User: My target is the RsbT co-antagonist protein RsbRD N-terminal domain-containing protein from Nitrospirota: MLASRLVRLIEQHSEQLSRELSEKVWNSPRCSDLHKVPPDELRARASEIYRNLSDWLLDKPETEVEERYTELGARRAGQGVAFSHFLWAITETKAHMCAFIQREGLSESAVELHGELELIYLVNKFFDRALYYAAVGYERERTRIGTNLRRRKDDAQKVYL

The starting design is an 87-residue minibinder: MSASAARIFVEGYARIKRELRAEVERTRDEELKRLFREFQAAFRDFVAAYERVARTGTPEAWAELRRALAEIFERRMPAILQQIRSR

Predicted starting complex, target first:
Amino acid sequence: MLASRLVRLIEQHSEQLSRELSEKVWNSPRCSDLHKVPPDELRARASEIYRNLSDWLLDKPETEVEERYTELGARRAGQGVAFSHFLWAITETKAHMCAFIQREGLSESAVELHGELELIYLVNKFFDRALYYAAVGYERERTRIGTNLRRRKDDAQKVYL
Amino acid sequence: MSASAARIFVEGYARIKRELRAEVERTRDEELKRLFREFQAAFRDFVAAYERVARTGTPEAWAELRRALAEIFERRMPAILQQIRSR
């Protein structure tokens, strides 16, 4: 990867970046349902991505990315977080990371600038996959919850007859 | 991809195009000149797709923009950089 310095810089600043992101999403009216999530959980999820960025972009197999974000989606559904609020938080994570890359990029040549754009492209592709898996996990959990409620309602009606 | 992210790529590749043009004008490498013309065409397609997204915002327009960007990143730029390294 041409932009390995920027990836390492993000990993080194992971605590600062996770605090900034957590505070930004906590205070945003577009994802206010995140108040239903323990603050330590929100911070830990953000910190894990920033701290391990090279692993997530380059090394982790697709099955591990799928498992991680399917689980996250299911968890947010179970916590009662509206789907649009959940998606906004993922979008803010991507934007926050890309803003850092642009701010810290010292691209003075075409090769260096292409390396910075390559990193932004890889980040966008990663979050596109993450978003897809998160939606899958969210939908599965919503369906499971709905099925259980219908079954319990049906069983209760049998008792009344 | 957001509209602000797409603008980053438009502006970045416009700058890359300007710098590469200067090198291409100085070279006698005809393959590099051919690859640069292909990049210019791909960049025009990307800008046109960006403008359609700005005008319409349809899922089809966004899909076209993603394909045009992927063409630059995955094919046209790697080919140019490989050619430069092989000189």
């Amino acid at each position: 990867m041409l932009a390995s310095r920027l990836v390492r810089l993000i990993e080194q600043h992971s605590e600062q970046l996770s605090r900034e992101l957590s505070e930004k999403v906590w205070n945003s009216p577009r994802c206010s349902d995140l108040h239903k999530v323990p603050p330590d959980e929100l911070r830990a999820r953000a910190s894990e991505i920033y701290r391990n960025l090279s692993d997530w972009l380059l090394d982790k197999p697709e099955t591990e990315v799928e498992e991680r974000y399917t689980e996250l989606g299911a968890r947010r559904a179970g916590q009662g977080v509206a789907f649009s609020h959940f998606l906004w938080a993922i979008t803010e994570t991507k934007a926050h990371m890309c803003a850092f890359i642009q701010r810290e990029g010292l691209s003075e040549s075409a090769v260096e600038l292409h390396g910075e754009l390559e990193l932004i492209y890889l980040v966008n592709k990663f979050f596109d996959r993450a978003l897809y898996y998160a939606a899958v996990g969210y939908e599965r959990e919503r369906t499971r919850i709905g099925t259980n409620l219908r079954r319990r309602k049906d069983d209760a009606q049998k008792v009344y007859l | 991809m957001s509209a602000s992210a797409a603008r980053i790529f438009v502006e970045g590749y416009a700058r890359i195009k300007r710098e590469l043009r200067a090198e291409v004008e100085r070279t006698r490498d005809e393959e590099l000149k051919r690859l640069f013309r292909e990049f210019q065409a791909a960049f025009r397609d990307f800008v046109a797709a960006y403008e359609r997204v700005a005008r319409t915002g349809t899922p089809e327009a966004w899909a076209e923009l993603r394909r045009a960007l992927a063409e630059i990143f995955e094919r046209r730029m790697p080919a140019i950089l490989q050619q430069i390294r092989s000189r």

How does it sit on the target?

Expert: All structures and outcomes here are computational predictions, untested by experiment. The binder lays its first and third helices against a mostly helical site. From the first, Phe9, Tyr13 and Ile16 cover a largely nonpolar strip running from the target's Ala110 to Tyr121. From the third, Leu69, Phe73, Met77 and Leu81 gather around the target's His114 and Tyr121.

User: What happens with leucine in place of Glu19 and valine in place of Leu81?

Expert: Glu19 touches the target's Ala110 and hydrogen-bonds to its backbone, while Leu81 rests on target His114. The variant ranks far higher and becomes the parent sequence. Leu19 lies against target Ser109 and Ala110, Val81 and Ile84 meet target Val111, and the binder's Met1 backbone hydrogen-bonds to target Asp128. Better nonpolar packing may explain the gain, though neither edit can be credited alone.

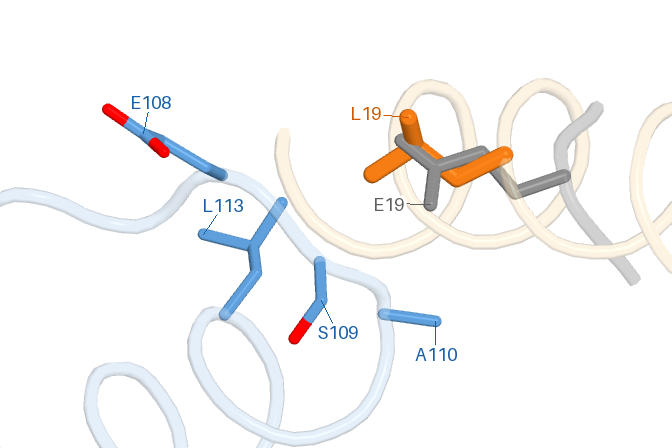
Leucine (orange) in place of Glu19 (gray), with target Glu108, Ser109, Ala110 and Leu113 in blue. The close-ups each come from a single predicted structure, whose polar contacts are dashed; the text follows the consensus of the predictions, so the two can differ.

User: And glutamine in place of Arg87?

Expert: Arg87 ends the binder chain and has no lasting contact with the target. The ranking is about level, so the parent sequence stays. Glutamine also finds no partner, which probably explains why losing the charge matters little.

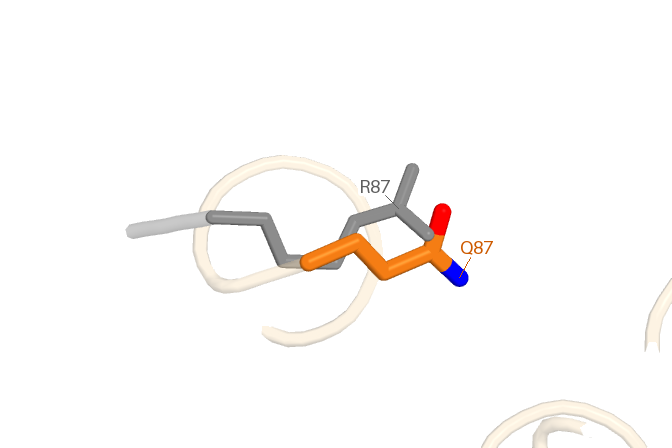
Glutamine in place of Arg87, with no target residue near enough to draw.

User: What about tyrosine in place of Phe73 and glycine in place of Val81?

Expert: Both sit in the third helix, Phe73 against target His114, Glu118 and Tyr121, and Val81 against target Val111. This pair ranks far lower, and the binder cannot be placed reliably, so contacts offer no explanation. Glycine may loosen the helix, or the added hydroxyl may be awkward to bury.

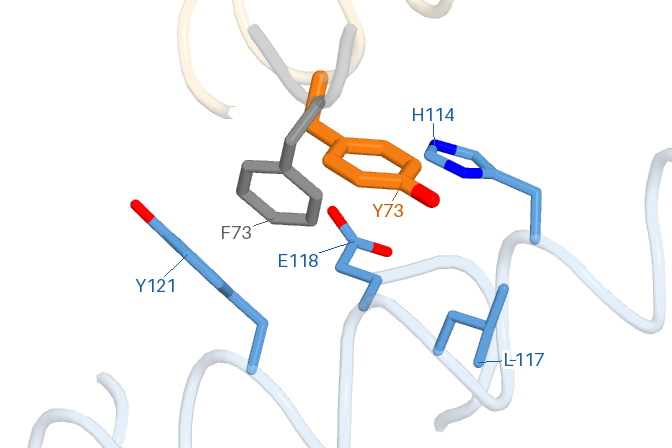
Tyrosine in place of Phe73, overlaid on the parent's pose beside target His114, Leu117, Glu118 and Tyr121.

User: How about alanine in place of Tyr13 and leucine in place of Arg15?

Expert: In the first helix, Tyr13 hydrogen-bonds to target His114 and touches Leu117, while Arg15 hydrogen-bonds to the backbone of target Ser107 and leans on Leu113. The result ranks far lower, with no dependable binding arrangement. Neither new side chain can form those hydrogen bonds, a plausible cost, but their separate effects are unknown.

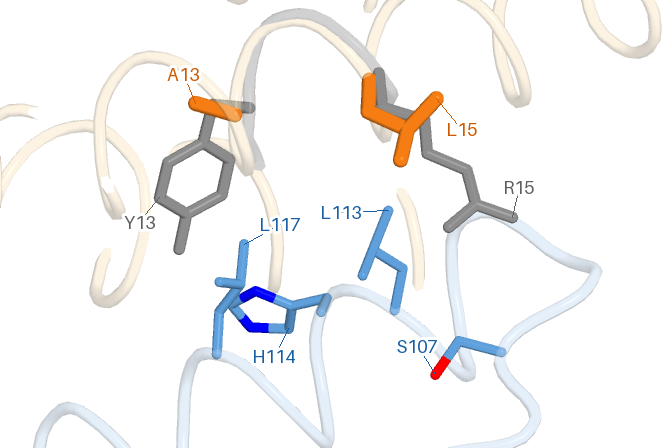
Alanine in place of Tyr13 and leucine in place of Arg15, overlaid on the parent's pose near target Ser107, Leu113, His114 and Leu117.

User: What does valine in place of Ile16 do?

Expert: Ile16 reaches from the first helix to target Ala110, Leu113 and His114. Valine ranks higher and joins the parent sequence. Of those contacts it keeps only Leu113, so added contact is not the explanation. Being one carbon smaller, it may let the helix settle more comfortably.

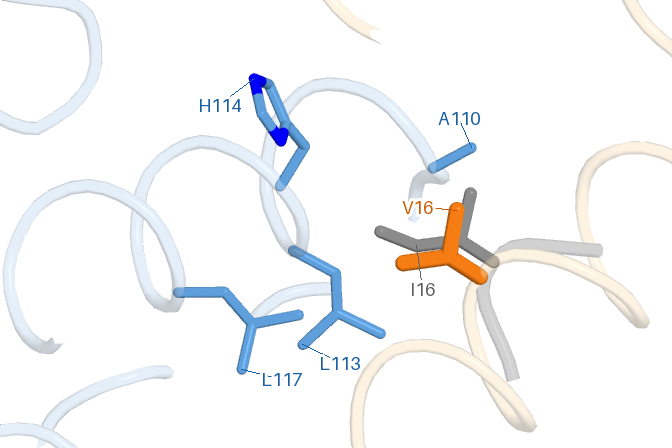
Valine in place of Ile16, with target Ala110, Leu113, His114 and Leu117.

User: And methionine in place of Phe9?

Expert: Phe9, in the first helix, nestles among target Leu117, Ile120 and Tyr121. The ranking hardly moves, and phenylalanine stays. Methionine reaches the same residues, suggesting that a flexible nonpolar chain can stand in for the ring.

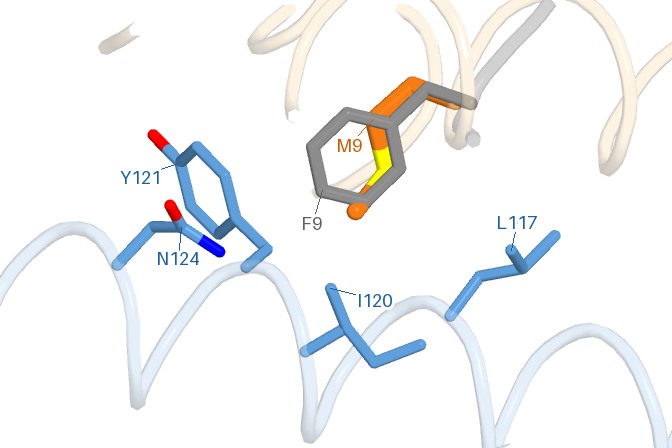
Methionine in place of Phe9, with target Leu117, Ile120, Tyr121 and Asn124.

User: What about tryptophan in place of both Phe9 and Tyr13?

Expert: Phe9 covers that nonpolar patch, and Tyr13 touches target Leu117 while hydrogen-bonding to His114. Together the edits rank far lower. Trp9 keeps the patch, reaches target Asn124 and hydrogen-bonds to the backbone of Leu117. Trp13 still touches that leucine but loses the bond to the histidine. That loss or the bulk of two larger rings may outweigh the new contacts.

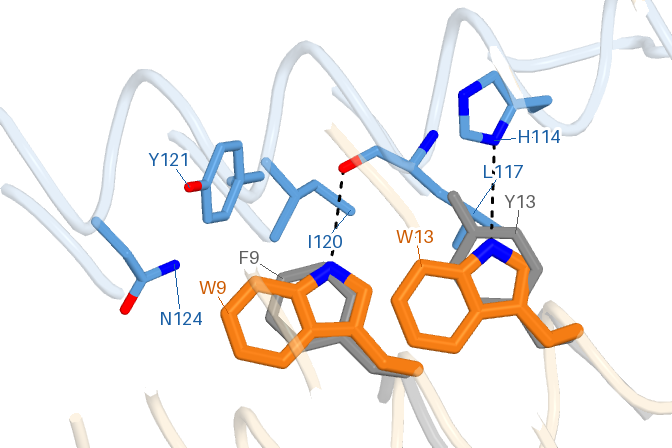
Tryptophan in place of Phe9 and Tyr13, with target His114, Leu117, Ile120, Tyr121 and Asn124.

User: How does asparagine in place of Gly12 fare?

Expert: Gly12, in the first helix, only grazes target Leu113 and Leu117. The variant ranks far lower. Asn12 presses against target Leu117, putting a polar amide on a greasy surface. Glycine probably suits this spot because it lets the helices approach closely.

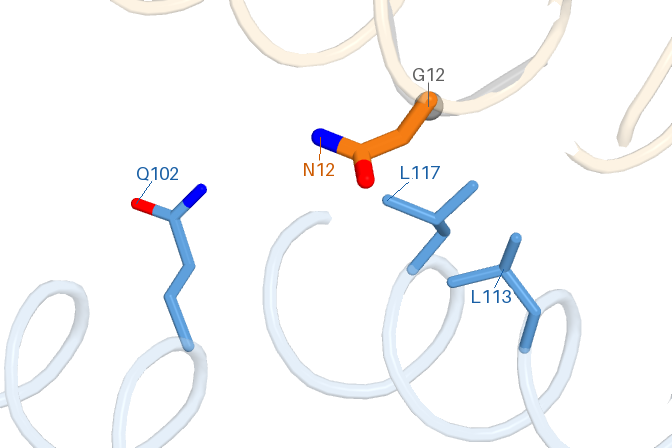
Asparagine in place of Gly12, with target Gln102, Leu113 and Leu117.

User: And alanine in place of Phe9 with leucine in place of Val81?

Expert: Phe9 contacts target Leu117, Ile120 and Tyr121, and Val81 contacts target Val111. This combination ranks far lower than the parent sequence. Ala9 has no consistent contact, whereas Leu81 touches target Val111 and His114. Uncovering the nonpolar patch is a likely cost, though the leucine may contribute too.

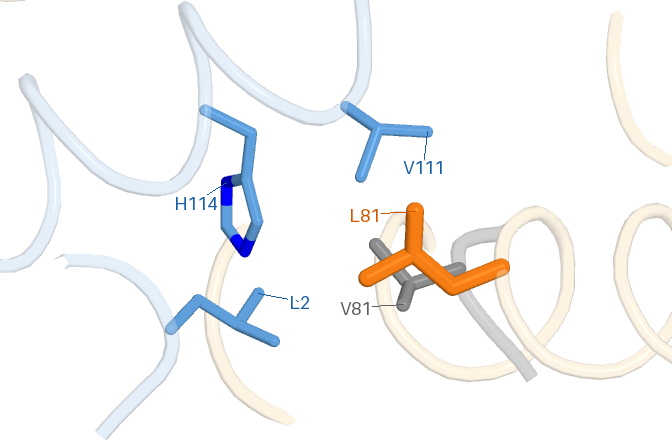
Leucine in place of Val81, with target Leu2, Val111 and His114.

User: What happens with tryptophan in place of Phe73?

Expert: In the current parent sequence, Phe73 lies against target His114, Leu117, Glu118 and Tyr121. Tryptophan ranks lower. It keeps all of these except Leu117, and the binder's Leu69 also loses touch with target Tyr121. The larger ring seems to disturb the packing around it.

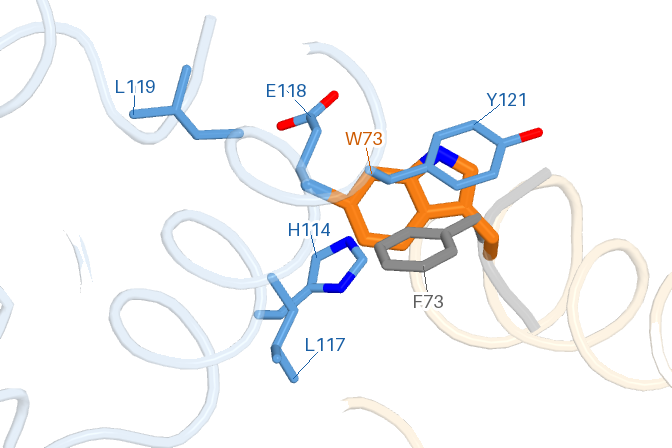
Tryptophan in place of Phe73, with target His114, Leu117, Glu118 and Tyr121.

User: And aspartate in place of Phe9?

Expert: The ring being replaced sits on target Leu117, Ile120 and Tyr121. With aspartate the design ranks far lower, and no trustworthy pose emerges. A short, charged side chain is probably unable to cover this patch and costly to pull out of water.

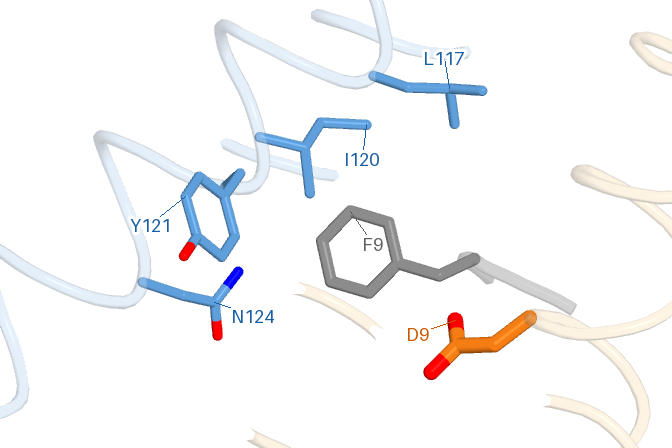
Aspartate in place of Phe9, overlaid on the parent's pose near target Leu117, Ile120, Tyr121 and Asn124.

User: What about arginine in place of Phe73?

Expert: Phe73 spans target His114, Leu117, Glu118 and Tyr121. This variant ranks higher and becomes the parent sequence. Arg73 forms a salt bridge with target Glu118 and still lies against Tyr121, while the binder's Leu19 gains contact with target Leu113. Arginine likely suits this mixed surface because its long chain can pack on the ring while its charged tip pairs with the acid.

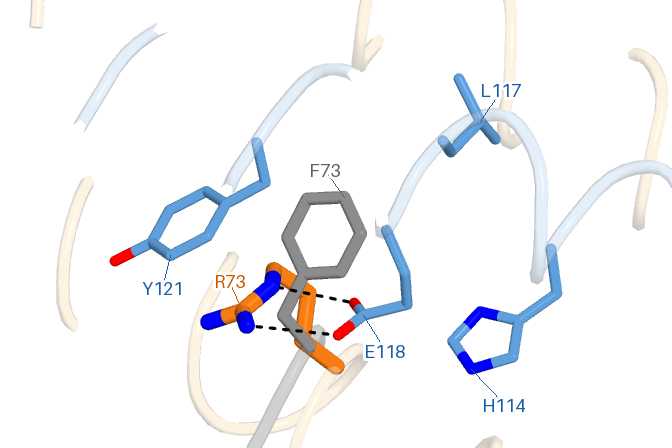
Arginine in place of Phe73, with target His114, Leu117, Glu118 and Tyr121.

User: How about serine in place of Ala5?

Expert: Ala5, early in the first helix, just brushes target Asn124. The rank is essentially unchanged, so alanine stays. Serine makes the same glancing contact, and its hydroxyl apparently adds little at this edge.

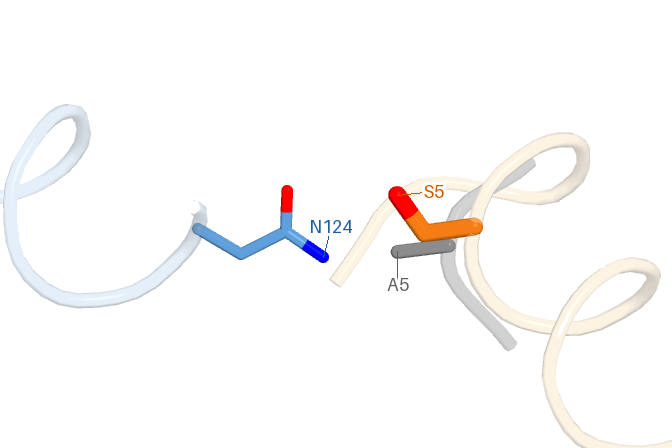
Serine in place of Ala5, with target Asn124.

User: What does glutamate in place of Leu19 do?

Expert: Leu19 rests on target Ser109, Ala110 and Leu113. Restoring the starting residue ranks about the same, and leucine is retained. Glu19 touches the same target residues plus Glu108, so the position appears tolerant. This hints that Val81 mattered more in the earlier paired edit, but the binder has since changed elsewhere.

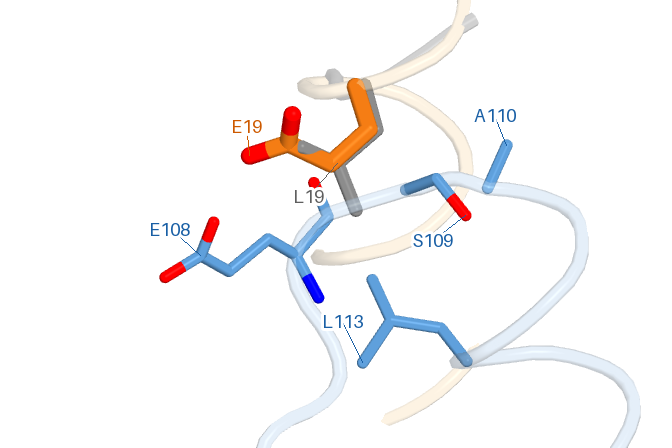
Glutamate in place of Leu19, with target Glu108, Ser109, Ala110 and Leu113.

User: And alanine in place of Val81?

Expert: Val81 meets target Val111 from late in the third helix. The variant roughly ties with the parent sequence, which is kept. Ala81 still reaches target Val111, although the binder's Ile84 no longer does, suggesting that modest contact is enough here.

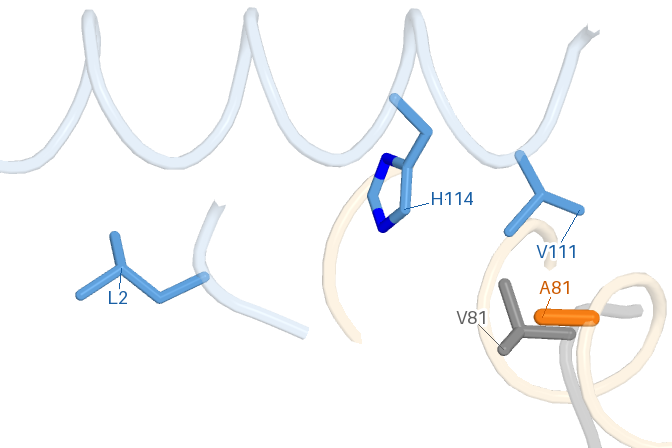
Alanine in place of Val81, with target Leu2, Val111 and His114.

User: Which design comes out best overall?

Expert: The best is this sequence: MSASAARIFVEGYARVKRLLRAEVERTRDEELKRLFREFQAAFRDFVAAYERVARTGTPEAWAELRRALAEIRERRMPAIVQQIRSR

It carries valine in place of Ile16, leucine in place of Glu19, arginine in place of Phe73 and valine in place of Leu81. It ranks far higher than the start, and its interface is predicted with confidence.

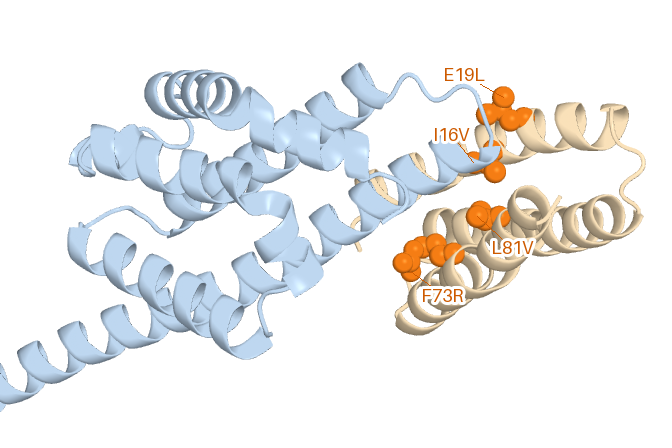
The final complex, with the target pale blue, the binder pale orange and side chains that differ from the start as orange spheres.

User: What does this target want from a binder?

Expert: The predictions favor a sizeable nonpolar side chain, phenylalanine or methionine, at binder position 9, covering target Leu117, Ile120 and Tyr121. Along the same helix they favor glycine at 12 and a compact valine at 16, facing target Leu113. The binder's Tyr13, hydrogen-bonded to target His114, and its neighbor Arg15 seem worth keeping, though neither is edited alone.

On the third helix, they favor arginine at 73 to pair with target Glu118, flanked by Leu69 on target Tyr121 and Met77 on target His114. Valine or alanine suits position 81, against target Val111. Binder positions 5, 19 and 87 tolerate the alternatives tried.

The predictions argue against aspartate at 9, asparagine at 12 and tryptophan at 73. Alanine or tryptophan at 9 or 13, leucine at 15, tyrosine at 73 and glycine or leucine at 81 are also suspect, though that evidence comes only from paired edits.